# An antibody Fv against NAD kinase

The starting design is an antibody Fv that sits with both its heavy chain (HC) and light chain (LC) against NAD kinase from Syntrophomonas wolfei.

Target: MKIILVNNRFKENTEKKAQEIAGQLSALNVEVIIDNGLDEPYAGTVDFIMVLGGDGTMLRAARRYGQRAIPVLGVNMGTVGFLSNIEINELAEYLPLILREEYSLEARMMLEVAVFQQQSLLTRVFCLNELLLRSNSPRMLSFALEISGQKLEPYRGDGLIVSTTTGSTAYSLSAGGPIADPQLDAFIVTPVASHIINKRPLVVSPEREISLHLLEEREAIIGIDGQIKMDFGAENRVLIKRAPHPLLMVNLKAKPFFTSIDRSLQRQ

Starting design: VH: QVQLVQSGAEVKKPGASVKVSCKGSGYTFTGYYMYWVRQAPGQGLEWIGVINPDSGGTTYNQKFKDRATMTVDKSISTAYMELSRLRSDDTAVYYCARGHEYETYLDYFDLWGQGTLVTVSS VL: DIVMTQSPDSLAVSLGERATINCKSSQSVLYSYDNKNYLTWYQQKPGQPPKLLIYWASYRESGVPDRFSGSGSGTDFTLTISSLQAEDVAVYHCQQYYSTPLTFGQGTKLEIK

Co-folded model of the target and the binder:
């Protein structure tokens, strides 16, 4: 059995803990690859991914490995979030189940985000939570949203969020979007400080294709999962689709979404 | 080892073109954005542009947009920067540099080529 | 375009003393959503390419001595060398990577007094 162990090199205790867990797994004849973010993603075949840390570390793991259809387990190292399943002090208890593959999987929709300079592809990123388009100046943006070729009335305001249902509890929520059941596949399109009274959040079929571009020369930013930032101008456009593969999240311990919403949001 | 190796120094006349090469080795070439930067003698650093070595997509500094062309040959892990209609003030050391983080657009540079001196004189 | 202005243009510091180099951007390079400053410091010795020292304004690159530190936020940034060593004689550049075009400060030449 080969496992990728993902941690965040900037979190004080995760590096040492990752080495300890790798040692424990190696003693059980499990081959361990550590991904602390310093090197390129491991390209070889693996059976399982274990993420040590909070939601941010899971977001990076999802971007790196989410399209490879590998089971991913979130192991909480302190602050409870929406994407961890077990606590670090429970790992020894659940490890036999992991090794026997006695767990269930929950599929979480991902976004495929493509950013163009005119007609040339600059980047393609798969993400779990959201794309944020936002003004990079005191001036508001004027921008176009198209959904499967249907042009909506121009937007004016600070920006727009296109999120998954998993991302509904992230920046989309702060901008006034709904909390969505993460088992649903949908886009949630949430305006940021819109000056157009009738621009409401939209819930959109995952089969749709979403396109954004600026209508005026303005300095703007694309943010992806709150972790990737790129500038965005009048010669750029972004295309957003459902990613070909969902993130396959491991469930070892029951974690009821609806009864835990308030605790999870308060502890973020 | 992980490195960027550039082509050798060039001497050109005004009005000519120069094409500088940059070969990446020891890492997944298409997984990291490639940047071009120049430094005139006694001057600061000046960014020319960035290329996605997987897609060929580019963003240029507007100062160079009409004269610079960045390309990639993925089969030999090599990036190129061509500057046309050369002037004497294009005399500089031209660097390629790799973005720090895998598949991250607009990044800081953790790896630099050794530099290519281009001298433009009549 | 974000203009990066370094001060001083050159400075001389005695061995073992503190050296301080300032960098100011014409607009903020702080991204509020990740709370990171998109600012980097490079060291460049004669005849060599720049070498990464500090990223995200304050994070030291692997292998960089502890005497190097970065501080500041928004528009005002500082590179500090707490105890100058002979090998620290170089030109130091700040760079923003917040938006295109990527821009550098003009450089600060550091010498032993």
């Amino acid at each position: 059995m080969k496992i990728i162990l993902v941690n965040n090199r900037f979190k004080e205790n995760t590096e040492k803990k990752a080495q300890e867990i790798a040692g424990q797994l190696s003693a059980l004849n499990v081959e361990v690859i550590i991904d602390n973010g310093l090197d390129e993603p491991y390209a070889g075949t693996v059976d399982f991914i274990m993420v040590l840390g909070g939601d941010g570390t899971m977001l990076r793991a999802a971007r790196r490995y989410g399209q490879r259809a590998i089971p991913v387990l979130g192991v909480n190292m302190g602050t409870v979030g929406f994407l961890s399943n077990i606590e670090i002090n429970e790992l020894a208890e659940y490890l036999p189940l992991i090794l026997r593959e006695e767990y269930s999987l929950e599929a979480r929709m991902m976004l495929e985000v493509a950013v163009f300079q005119q007609q040339s592809l600059l980047t393609r990123v798969f993400c779990l939570n959201e794309l944020l388009l936002r003004s990079n100046s005191p001036r508001m943006l004027s921008f176009a949203l198209e959904i499967s070729g249907q042009k909506l009335e121009p937007y004016r305001g600070d920006g727009l969020i296109v999120s998954t249902t998993t991302g509904s509890t992230a920046y989309s929520l702060s901008a006034g979007g709904p909390i969505a059941d993460p088992q649903l596949d949908a886009f949630i399109v949430t305006p940021v400080a819109s000056h157009i009274i009738n621009k409401r959040p939209l819930v959109v079929s995952p089969e749709r294709e979403i396109s954004l571009h600026l209508l005026e020369e303005r300095e703007a930013i694309i943010g992806i999962d709150g972790q990737i930032k790129m500038d965005f101008g009048a010669e750029n456009r972004v295309l957003i689709k459902r990613a070909p593969h969902p993130l396959l999240m491991v469930n070892l311990k029951a974690k009821p979404f609806f009864t835990s919403i308030d605790r999870s949001l308060q502890r973020q | 080892q992980v490195q960027l190796v550039q082509s050798g120094a060039e001497v050109k006349k005004p009005g000519a073109s120069v094409k500088v090469s940059c070969k990446g080795s020891g890492y997944t070439f298409t997984g990291y954005y490639m940047y071009w930067v120049r430094q005139a003698p006694g001057q600061g650093l000046e960014w020319i542009g960035v290329i996605n070595p997987d897609s060929g997509g580019t963003t240029y500094n507007q100062k160079f947009k009409d004269r610079a062309t960045m390309t990639v040959d993925k089969s030999i892990s090599t990036a190129y920067m061509e500057l046309s209609r050369l002037r004497s003030d294009d005399t500089a050391v031209y660097y390629c540099a790799r973005g720090h983080e895998y598949e991250t657009y607009l990044d800081y540079f953790d790896l630099w080529g050794q530099g290519t001196l281009v001298t433009v004189s009549s | 375009d974000i203009v990066m202005t370094q001060s001083p243009d050159s400075l001389a510091v005695s061995l073992g003393e503190r050296a301080t180099i300032n960098c100011k951007s014409s607009q903020s390079v702080l991204y509020s959503y990740d709370n990171k400053n998109y600012l980097t410091w490079y060291q460049q010795k004669p005849g060599q390419p720049p070498k990464l020292l500090i990223y995200w304004a304050s994070y030291r690159e692997s292998g960089v001595p502890d005497r190097f530190s970065g501080s500041g936020s928004g528009t005002d940034f500082t590179l500090t060398i707490s105890s100058l060593q002979a090998e620290d004689v170089a030109v130091y550049h700040c760079q923003q990577y917040y938006s295109t075009p990527l821009t550098f400060g003009q450089g600060t030449k550091l010498e032993i007094k």

All structures and effects on binding are computed predictions, not measurements. Numbering is sequential along each chain, and residues without a chain label are the target's.

HC T28, Y32 and Y102 meet the target's E40 loop, while HC Y33, N52 and S55 hydrogen-bond to its L121–T123 strand. LC Y98 and T100 hold a second strand at K229 and D231. Each design builds on the best so far, called the working design.

## The R134 and L122 strands

Q: HC H100 grazes R9, and LC S32 has no steady contact. Is HC H100D + LC S32D an upgrade or a downgrade?

A: A predicted upgrade, and it becomes the working design. LC D32, in CDR-L1, forms a salt bridge with R134. HC D100 has no steady partner, but HC E103 now pairs with R63. Charge matching may help, though neither mutation can be credited alone.

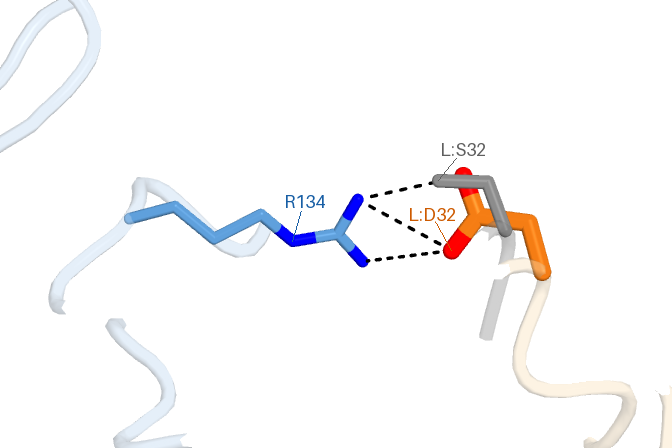
LC S32D beside R134, with the old side chain gray, the new one orange and target residues blue. These views use one predicted model apiece and draw its polar contacts as dashes; a bond that most other predictions lack is treated as absent in the text.

Q: HC G57, in CDR-H2, brushes S120, L121 and L122, while HC D100 is unengaged. Does HC G57D + HC D100H improve complementarity?

A: No, predicted binding is far worse, and the complex cannot be modelled reliably. Histidine merely restores a starting residue, so the likelier cause is an aspartate crowding the strand where glycine fits.

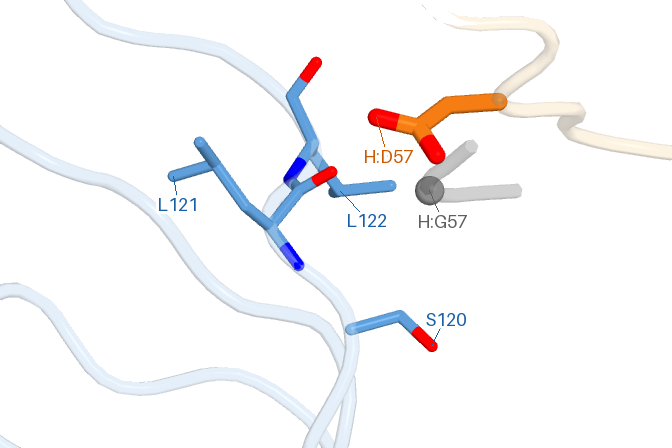
HC G57D beside S120, L121 and L122.

Q: Neither HC D100 nor LC L102 steadily touches the target. Is HC D100H + LC L102W a stronger binder than the working design?

A: No, it is predicted to be equivalent and is set aside. Neither new residue engages. HC E103 loses its bridge to R63, suggesting that pairing is dispensable.

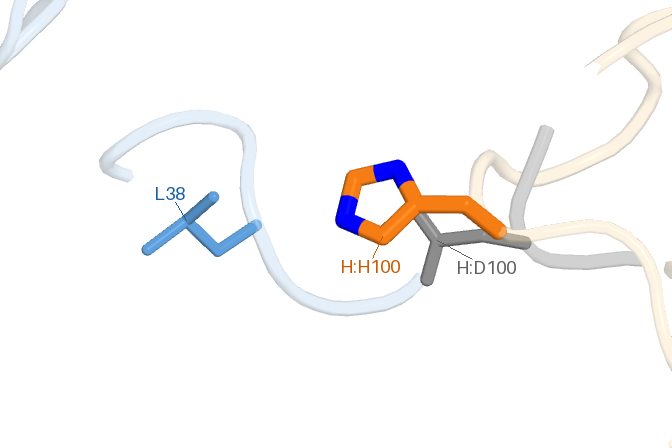
HC D100H near L38.

Q: HC Y33, in CDR-H1, hydrogen-bonds to T123 and the L122 backbone, while HC D100 lacks a partner. How does HC Y33W + HC D100R change binding?

A: It boosts predicted binding, and both mutations are kept. HC W33 lies against L122 and T123, HC R100 grazes L38, and HC Y32 and S55 gain hydrogen bonds to the target backbone. The broader ring may cover the strand better, but its effect is not isolated.

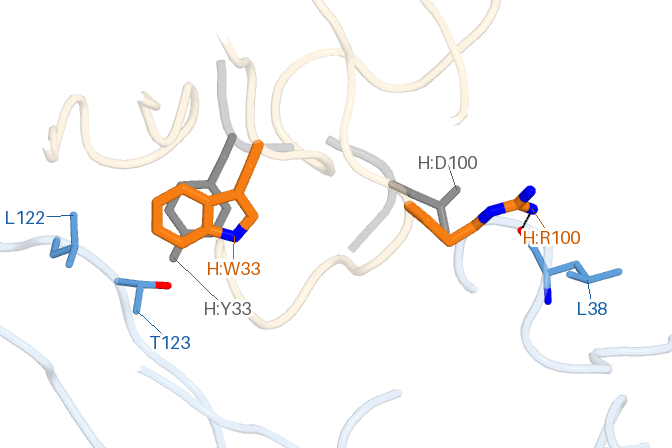
HC Y33W + HC D100R with L38, L122 and T123.

## Around Q117 and the E40 loop

Q: HC T59 skims Q117 and L122; HC D107 and LC N35 make no lasting contact. Is HC T59K + HC D107G + LC N35D an upgrade or a downgrade?

A: Neither; it is a predicted sideways move and is not kept. The longer HC K59 hydrogen-bonds to Q117 and rests on L122, while the other two stay unengaged. HC L106 loses contact with D231, possibly offsetting the gain.

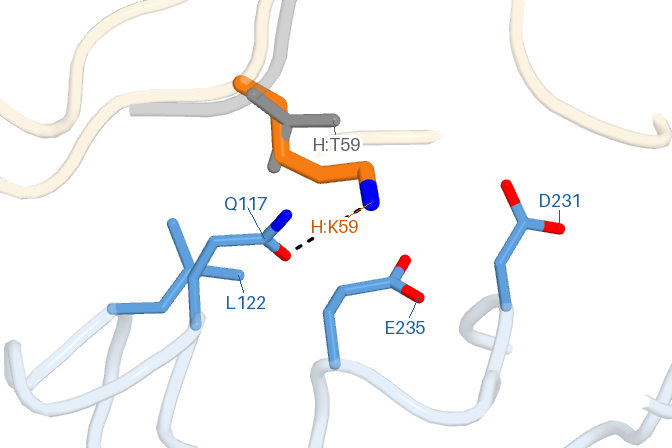
HC T59K among Q117, L122, D231 and E235.

Q: HC G31, Y35 and Y102 currently lack steady contacts, and HC T59 skims Q117 and L122. Does HC G31N + HC Y35H + HC T59K + HC Y102H improve complementarity?

A: No, computed binding is essentially unchanged, so the working design stands. HC N31 hydrogen-bonds to E40, HC K59 reaches Q117 and E235, and HC H102 meets E40, P41 and R64. HC H35 stays unengaged. The added contacts do not explain the flat result.

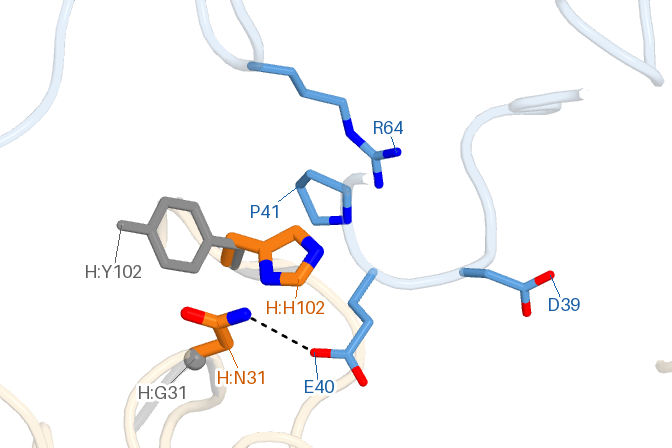
HC Y102H + HC G31N with D39, E40, P41 and R64.

Q: HC W33 covers L122 and T123, HC R100 grazes L38, and HC E101 has no steady partner. Is HC W33Y + HC R100H + HC E101P a stronger binder?

A: No, it is predicted to be slightly weaker and is dropped. HC Y33 regains its hydrogen bonds, HC H100 grazes L38, and HC P101 settles against E40 and P41. However, HC Y32 and S55 each lose a bond to the target backbone, which may outweigh those gains.

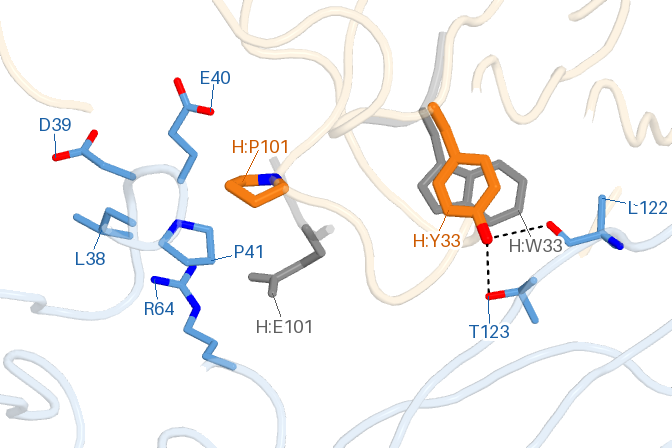
HC W33Y + HC E101P with target residues including E40, P41, L122 and T123.

Q: With HC W33 still on L122 and T123, and HC R100 beside L38, how does HC W33Y + HC R100L change binding?

A: It erodes predicted binding and is discarded. Tyrosine's hydrogen bonds return, leucine only brushes L38, and HC S55 again loses its bond to L122. Both designs that remove tryptophan fare worse, suggesting its packing matters, but both also remove the arginine.

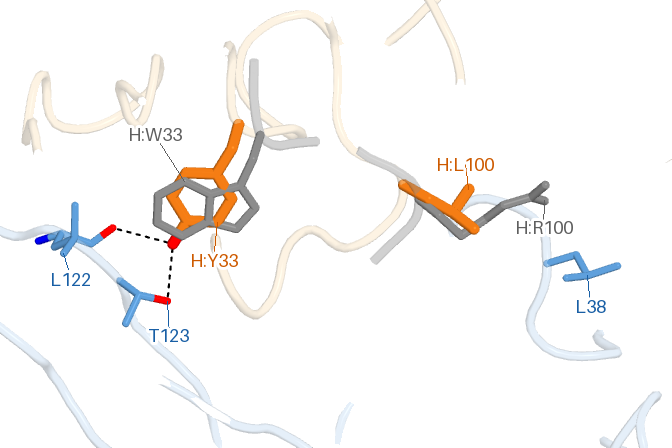
HC W33Y + HC R100L with L38, L122 and T123.

Q: HC Y102 has no steady contact, and LC Y59, in CDR-L2, leans on F10. Is HC Y102H + LC Y59F an upgrade or a downgrade?

A: Neither, by prediction, so the working design stays. HC H102 meets E40 and P41, while LC D32 loses its salt bridge. LC F59 still touches F10, so the ring probably suffices without its hydroxyl.

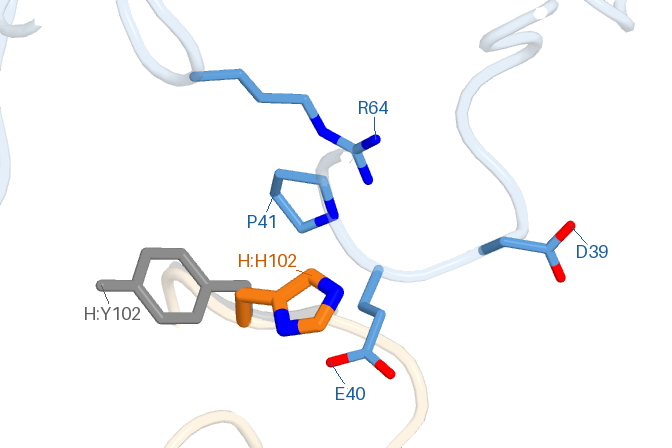
HC Y102H near D39, E40, P41 and R64.

Q: HC T59 lightly touches Q117 and L122, while HC G31, Y102 and D107 are unengaged. Does HC G31N + HC T59K + HC Y102H + HC D107G improve complementarity?

A: Yes, predicted binding improves slightly, and all four mutations carry forward. HC N31 hydrogen-bonds to E40, HC K59 engages Q117 and L122, and HC H102 rests on E40 and P41. HC G107 has no steady contact. Small gains may add up, though similar contacts bring no benefit in earlier combinations.

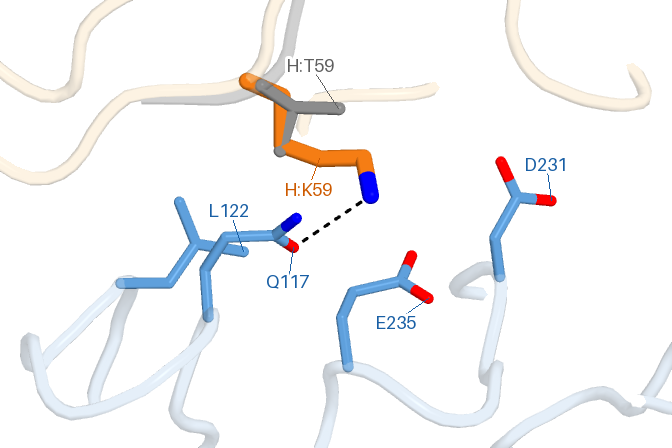
HC T59K with Q117, L122, D231 and E235.

## The light chain at R134 and F10

Q: HC D54 is unengaged, LC D32 pairs with R134, and LC Y59 touches F10. Is HC D54E + LC D32E + LC Y59F a stronger binder?

A: No, it is modelled as equivalent and is not adopted. HC E54 remains unengaged, LC E32 keeps the bridge, and LC F59 stays on F10. These conservative swaps probably preserve the relevant chemistry.

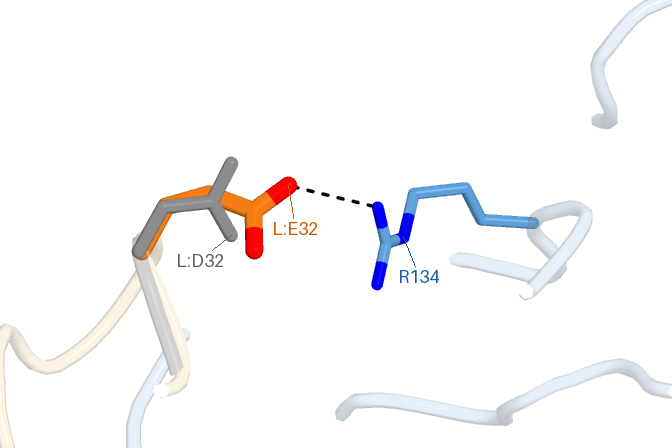
LC D32E beside R134.

Q: HC Y35 lacks a partner, while LC D32 and Y59 meet the target's R134 and F10. How does HC Y35H + LC D32E + LC Y59F change binding?

A: It leaves predicted binding as is, and nothing carries forward. LC F59 holds F10, but neither HC H35 nor LC E32 makes steady contact. The R134 bridge therefore seems inessential.

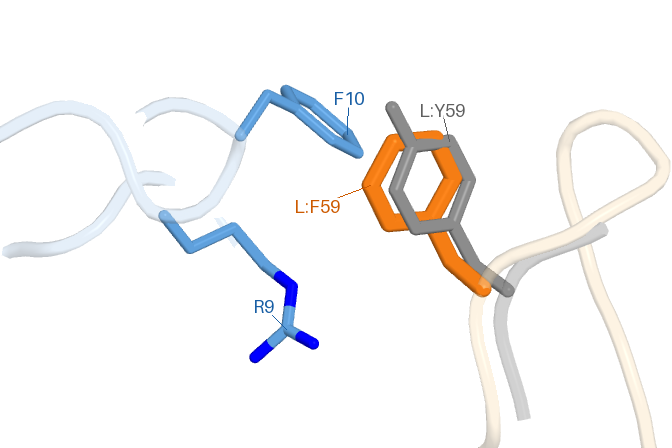
LC Y59F beside R9 and F10.

## Charged residues at K229, D231 and R134

Q: HC L106, in CDR-H3, lies against K229 and M230. Is HC L106D an upgrade or a downgrade?

A: Neither; the prediction is level, so leucine stays. Aspartate forms a salt bridge with K229 and hydrogen-bonds to the D231 backbone, but sits near D231's negative charge. Repulsion and lost packing may cancel the attraction.

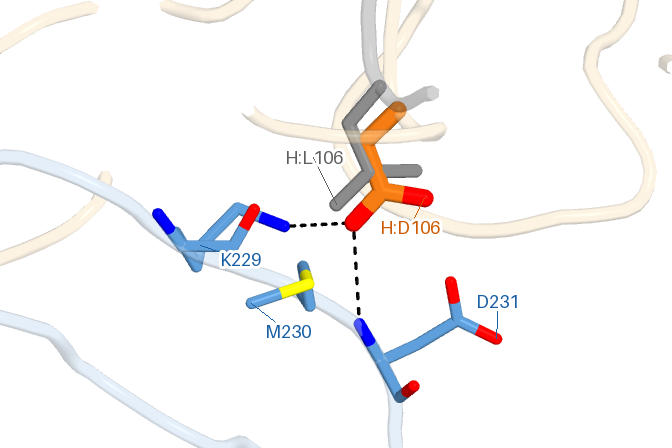
HC L106D with K229, M230 and D231.

Q: HC Y35 and L111 have no lasting contacts, and LC D32 pairs with R134. Does HC Y35H + HC L111I + LC D32E improve complementarity?

A: No, expected binding is about the same, and the working design stands. Both HC positions stay unengaged and LC E32 only grazes R134, again suggesting that the bridge adds little here.

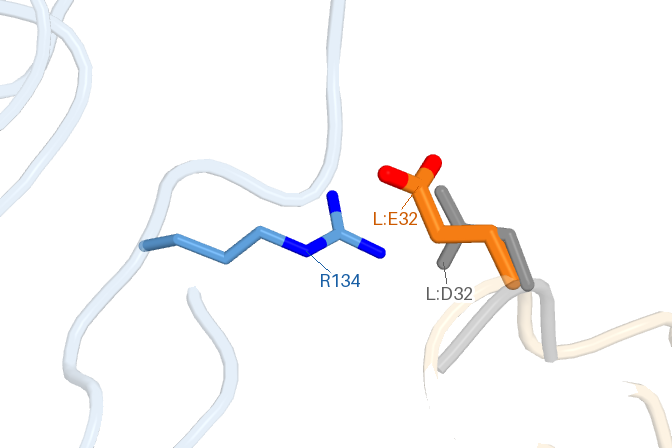
LC D32E near R134.

Q: LC T100, in CDR-L3, hydrogen-bonds to D231 through both backbone and side chain. Is LC T100R a stronger binder?

A: No, it is predicted to be equivalent, so threonine stays. Arginine forms salt bridges with D231 and E235, but threonine's hydrogen bonds and the LC D32 bridge disappear, plausibly an even trade.

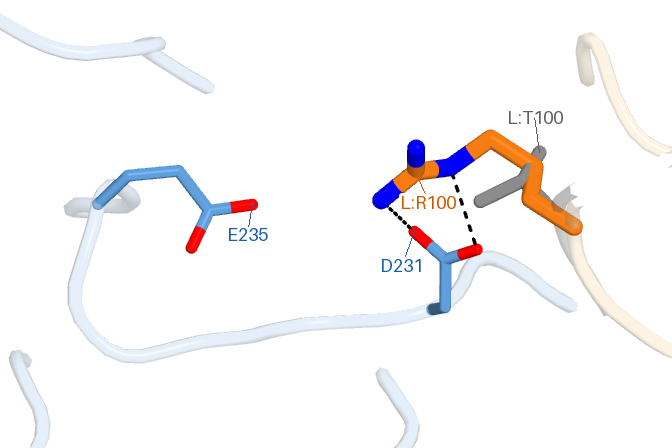
LC T100R with D231 and E235.

## What this target wants

The best design is HC G31N + HC Y33W + HC T59K + HC H100R + HC Y102H + HC D107G + LC S32D. It is predicted to bind far better than the start, with a confidently modelled interface.

Final design: VH: QVQLVQSGAEVKKPGASVKVSCKGSGYTFTNYWMYWVRQAPGQGLEWIGVINPDSGGTKYNQKFKDRATMTVDKSISTAYMELSRLRSDDTAVYYCARGREHETYLGYFDLWGQGTLVTVSS VL: DIVMTQSPDSLAVSLGERATINCKSSQSVLYDYDNKNYLTWYQQKPGQPPKLLIYWASYRESGVPDRFSGSGSGTDFTLTISSLQAEDVAVYHCQQYYSTPLTFGQGTKLEIK

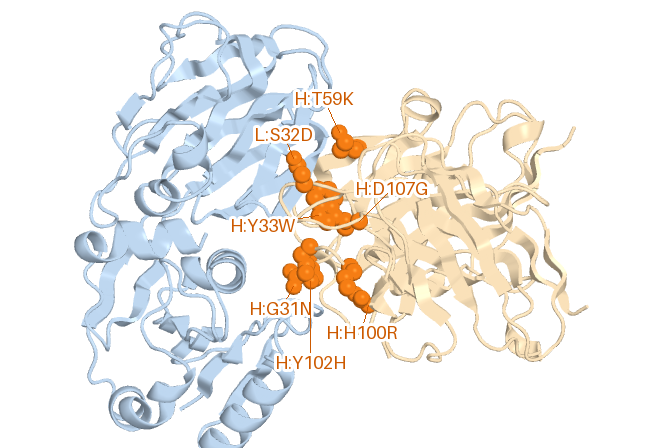
The final complex, with the target pale blue, the binder pale orange and side chains that differ from the start as orange spheres.

Along the L121–T123 strand, the predictions favor tryptophan at HC 33, hydrogen-bonding side chains at HC 52 and 55, and lysine at HC 59 reaching Q117. At the L38–P41 loop, they favor arginine at HC 100, polar residues at HC 28 and 31, and rings at HC 32 and 102. Every gain comes from combined mutations, so individual credit is uncertain.

The modelled grip on K229–D231 rests on packing by HC Y105, HC L106 and LC tyrosines, plus hydrogen bonds from LC Y98 and T100. An aromatic ring at LC 59 suits F10, and an acid at LC 32 suits R134, though its bridge appears optional.

The predictions argue for keeping glycine rather than aspartate at HC 57, and against replacing HC W33 and R100 together. Extra salt bridges around K229 and D231 bring no predicted gain when they displace existing contacts.